The target is a B3/B4 tRNA-binding domain-containing protein from Bacteroidales. The site addressed here is a helical surface that mixes charged and aromatic side chains.

Target sequence: MILPIISPEISSIVNNYRVGIIEAIASNQATSSQLLEEIRSCSSWLQENFTTDFIKERSSIAATRAAYKAAGKDPSRYRPSCEQLARRVLQGKELYSISMLVDLGNLISLQSGYSVAVLDAAHIKGNTITFSIGREGEDYEGIGRGPLNIAHLPVWRDEIGSFATPTSDSVRTQCEPTTEKILIIINGFDGDVKHLTETMVYTEKLLLRFCEAEEIHSAIYP

Starting nanobody sequence: QVQLQESGGGLVQPGGSLRLSCAASGFLLLIYSMSWVRQAPGEGREWVSSINLVFFRTYYADSVKGRFTIARDNVKNTLYLLMDSLKSDDTAVYYCARHKSSYSRDYDSWGQGTQVTVSS

Residues are numbered sequentially along each chain, not by an antibody scheme. All structures and binding outcomes described here are computed, and none is measured.

In the starting design, the nanobody's CDR1 lies against target residues K205, L208 and R209. CDR2 meets Q111 and the stretch from E198 to K205, while CDR3 reaches across to the helix bearing E38, S41, C42 and W45. Each design is made from the best one so far, called the parent, and is compared with it.

The first change is Y103V, in CDR3. The parent's tyrosine rests against target residues E38, S41, C42, W45 and Q111 and forms a hydrogen bond with Y202. By prediction, the variant is probably a worse binder, and the tyrosine stays. No reliable bound structure emerges, but a short, branched valine presumably cannot span the surface that the ring covers.

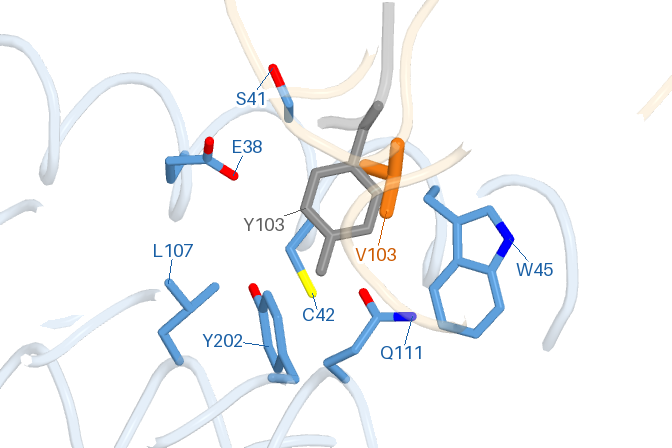
Y103V, with the old side chain in gray, the new one in orange, and target residues including S41, C42, W45 and Y202 in blue. Throughout, dashed lines are the polar contacts of just the one model drawn; only those that persist from model to model count as bonds in the text.

I31L alters a CDR1 residue that lies against the target's K205, L208 and R209. The predicted binding outlook is positive, and this design becomes the parent. Leucine keeps those neighbors and adds a backbone hydrogen bond to R209, although the binder's L30 loses its contact with K205. Moving the branch point away from the backbone may let the loop settle more comfortably against the helix.

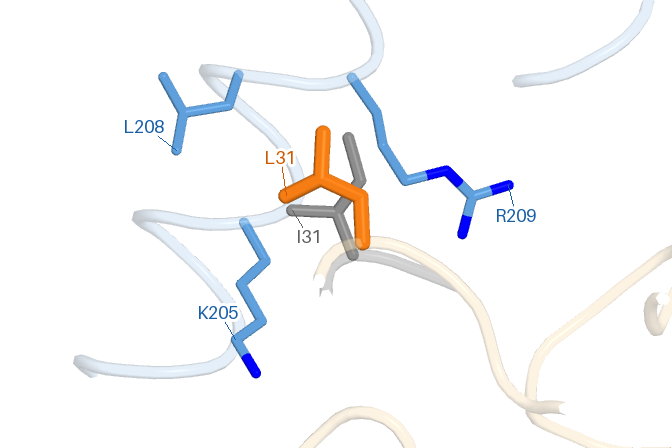
I31L beside target residues K205, L208 and R209.

Y103K puts a long, positively charged side chain in place of the ring that covers the target's S41, C42 and W45. Predicted affinity worsens sharply, and the change is dropped. The variant cannot be placed on the target with confidence. Lysine has reach, but it likely lacks the broad, flat face that suits this patch.

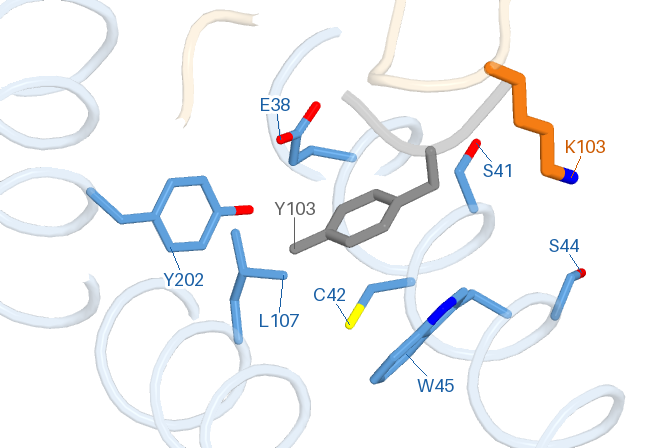
Y103K laid onto the parent's pose, near target residues E38, S41, C42, W45 and Y202.

S102N changes the adjacent CDR3 serine, which hydrogen-bonds to the target's E38 through both backbone and side chain. Modelled binding trails that of the parent by a wide margin. Only the backbone bond to E38 survives, and the binder's L31 loses its bond to R209. The larger amide seems to fit poorly where a small hydroxyl sits well.

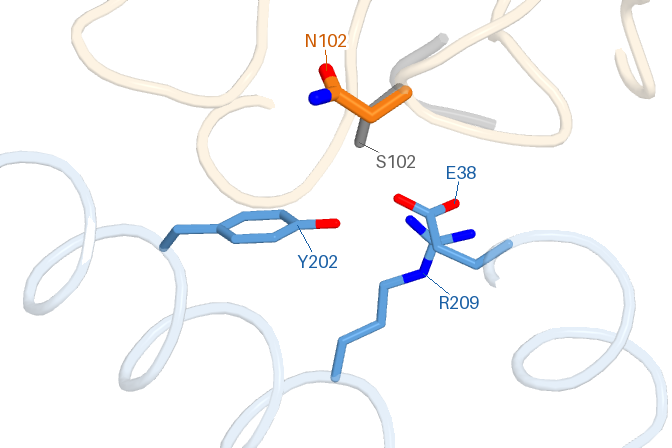
S102N among target residues E38, Y202 and R209.

S102E replaces the same serine, the partner of the target's E38, with an acidic residue. The computation marks this as probably a worse binder, so serine remains. Again the backbone bond persists while the side-chain bond disappears. Besides adding bulk, glutamate may be repelled by the like charge of E38.

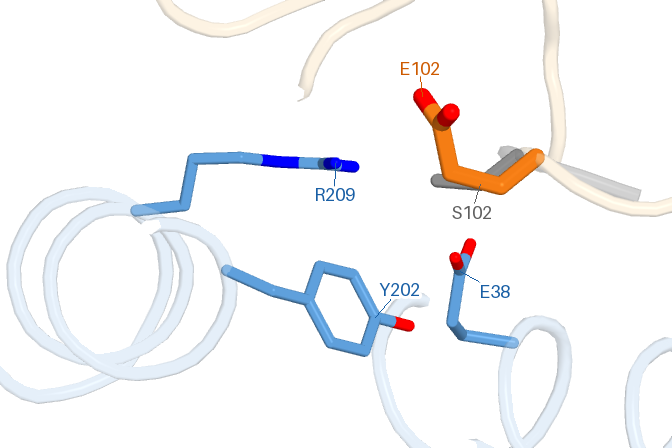
S102E with target residues E38, Y202 and R209.

The next design combines L31I and Y103A. It returns isoleucine to the position touching the target's K205, L208 and R209, and puts a methyl group where tyrosine meets C42 and W45. The computed outlook for binding is strongly negative, and neither change is kept. There is no trustworthy pose to inspect, and the two effects cannot be separated, though the earlier single changes suggest that both contribute.

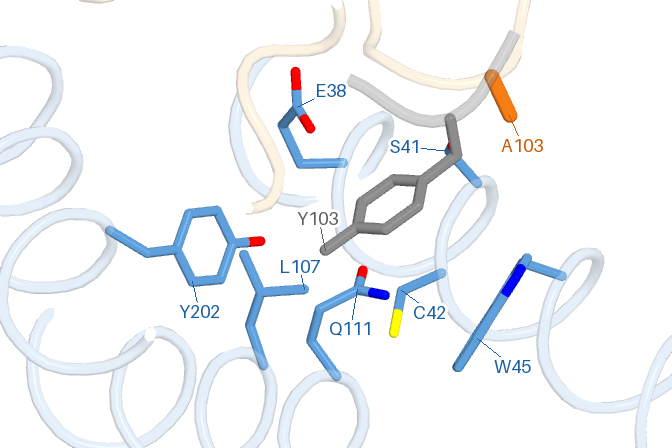
Y103A near target residues E38, S41, C42, W45 and Q111.

S102F brings an aromatic ring to the position whose hydroxyl bonds with the target's E38. Predicted affinity falls steeply, and the parent stands. The bound arrangement is too uncertain to describe. Phenylalanine offers no side-chain hydrogen bond and is plausibly too large for the space.

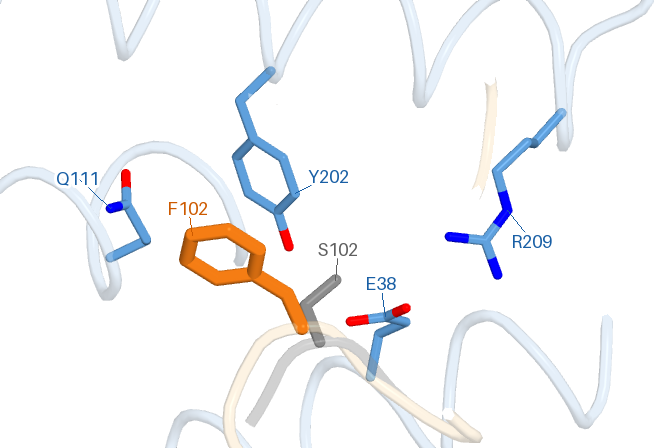
S102F alongside target residues E38, Q111, Y202 and R209.

Y103S exchanges one hydroxyl-bearing residue for another where the binder contacts the target's S41, C42, W45 and Y202. Binding by this variant is predicted to lag far behind that of the parent, so the change is set aside. As with the other replacements here, no dependable pose results. A hydroxyl on a short side chain is apparently no substitute for the size and shape of tyrosine.

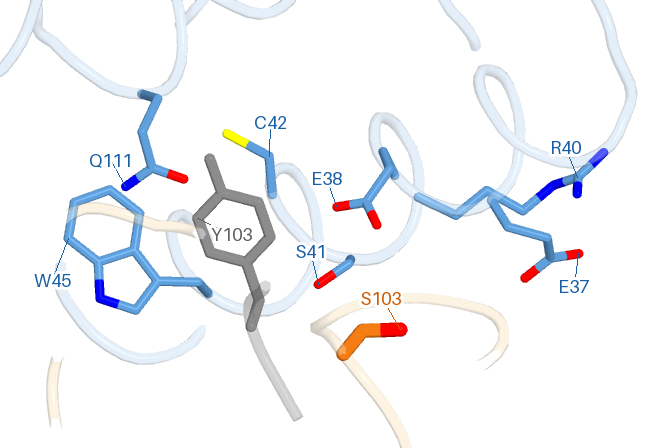
Y103S with target residues including E38, S41, C42, W45 and Q111.

S101A concerns a CDR3 serine that touches the target's E38 and hydrogen-bonds to S41. The prediction is that this is probably a better binder, and it becomes the parent. Alanine gives up the hydrogen bond and nestles against E37 and E38. Elsewhere in the binder, F55 gains contact with the target's H195 and Y202, and F56 with K205, while Y103 loses its contact with E38 and its bond to Y202. The small nonpolar residue may allow a shift that seats CDR2 more snugly.

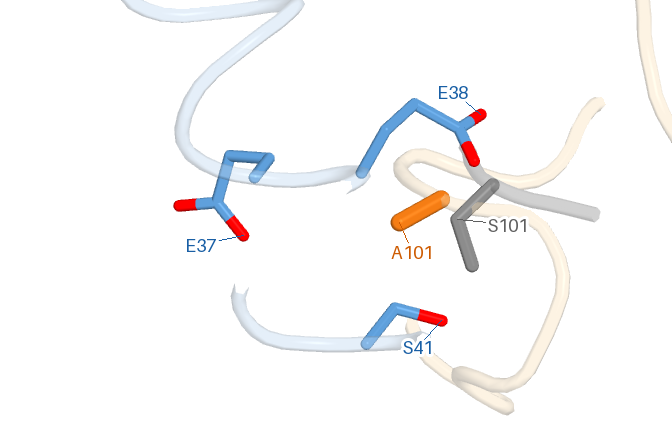
S101A beside target residues E37, E38 and S41.

L30I in CDR1 and F56D in CDR2 are made together. In the parent, both old side chains lean on the target's K205. The modelled binding outlook is favorable, and both changes are carried forward. I30 still touches K205, and D56 forms a salt bridge with it, while the binder's framework residue R72 brings a like charge near the same lysine. The new charge pairing is an appealing explanation, but neither change is tested alone, so the credit belongs to the pair.

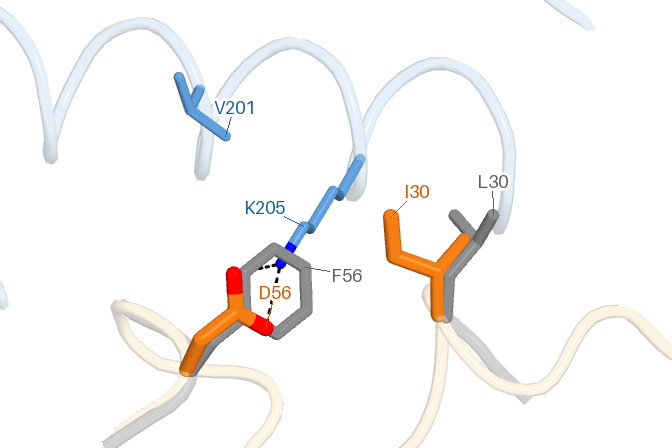
F56D and L30I with target residues V201 and K205.

I30S places a small polar residue where isoleucine rests on the target's K205. Predicted affinity is roughly maintained, and the parent keeps I30. Serine only grazes the lysine, which suggests that packing from this position contributes little.

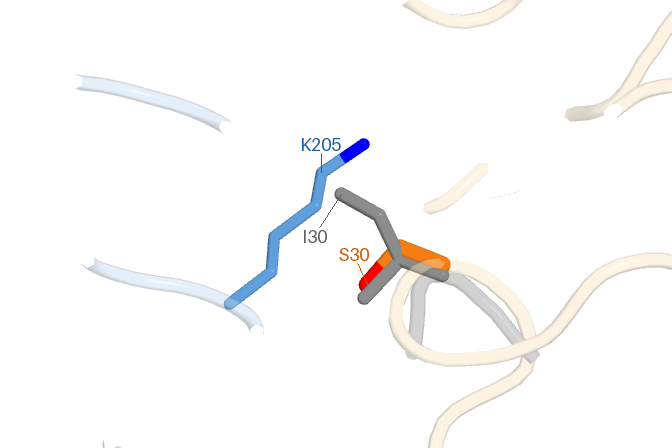
I30S next to target residue K205.

F55V changes the CDR2 phenylalanine that lies across the target's H195, E198 and Y202. Computed binding falls well short of the parent's, and phenylalanine is retained. Valine reaches only E198. Losing contact with the rings of H195 and Y202 is the likely cost of the smaller side chain.

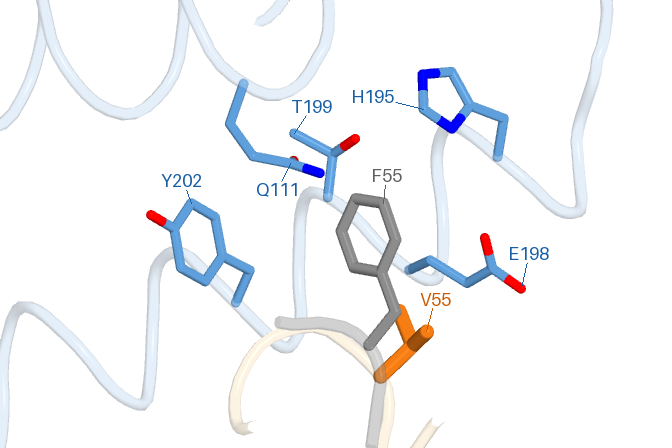
F55V facing target residues including H195, E198 and Y202.

Y32F removes the hydroxyl from a CDR1 tyrosine that sits against the target's R209. By prediction, this is probably a neutral change, and it is not adopted. Phenylalanine makes the same contact, so the hydroxyl appears dispensable.

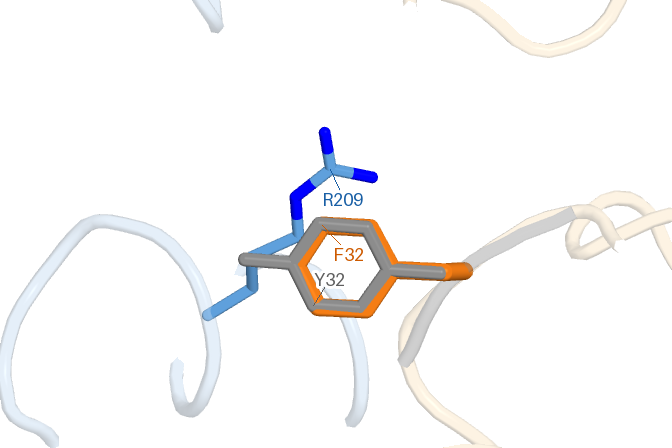
Y32F beside target residue R209.

Another design pairs L53T with S102N. The CDR2 leucine contacts the target's Y202 and K205, and the CDR3 serine bonds to E38. The predicted outlook for binding is negative, and both changes are discarded. T53 trades its packing for backbone and side-chain hydrogen bonds to K205. N102 touches E38 and bonds to both E38 and Y202, while the binder's L31 again loses its bond to R209. The added polar contacts apparently do not repay what is lost. S102N alone fares badly in an earlier parent, but the share of L53T is unknown.

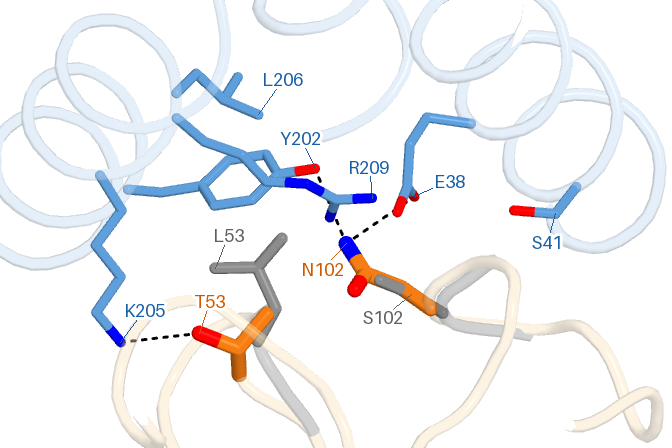
S102N and L53T among target residues including E38, Y202, K205 and R209.

The best design overall carries L30I, I31L, F56D and S101A. It is predicted to bind far better than the starting nanobody, and its interface is modelled with confidence.

Final nanobody sequence: QVQLQESGGGLVQPGGSLRLSCAASGFLLILYSMSWVRQAPGEGREWVSSINLVFDRTYYADSVKGRFTIARDNVKNTLYLLMDSLKSDDTAVYYCARHKASYSRDYDSWGQGTQVTVSS

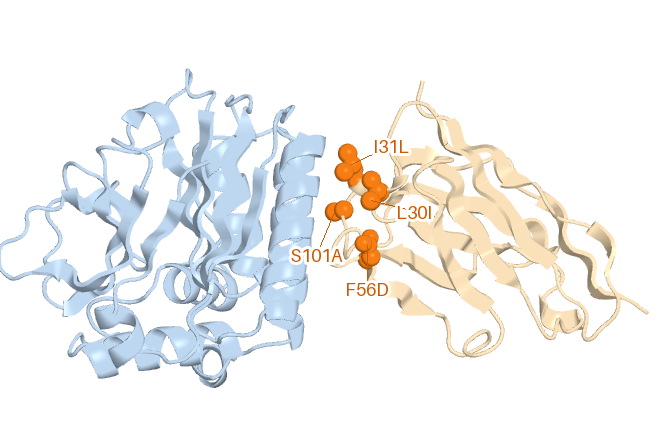
The whole final complex, with the target in pale blue, the binder in pale orange, and side chains that differ from the start as orange spheres.

For this target, the predictions favor a binder anchored by aromatic rings. In the final design, Y103 covers the target's S41, C42, W45 and Q111, with hydrogen bonds to S41 and Q111, while F55 spans H195, E198 and Y202. Small residues do best beside the target's E38, with alanine at binder position 101 for packing and serine at 102 for hydrogen bonding. Along the target's K205 to R209 stretch, the predictions prefer leucine to isoleucine at binder position 31, and they favor D56, opposite K205, in combination with I30. Position 30 also tolerates serine, and position 32 accepts either tyrosine or phenylalanine. The changes to avoid are removing the ring at 55 or 103 and enlarging 102, whether alone or together with a threonine at 53.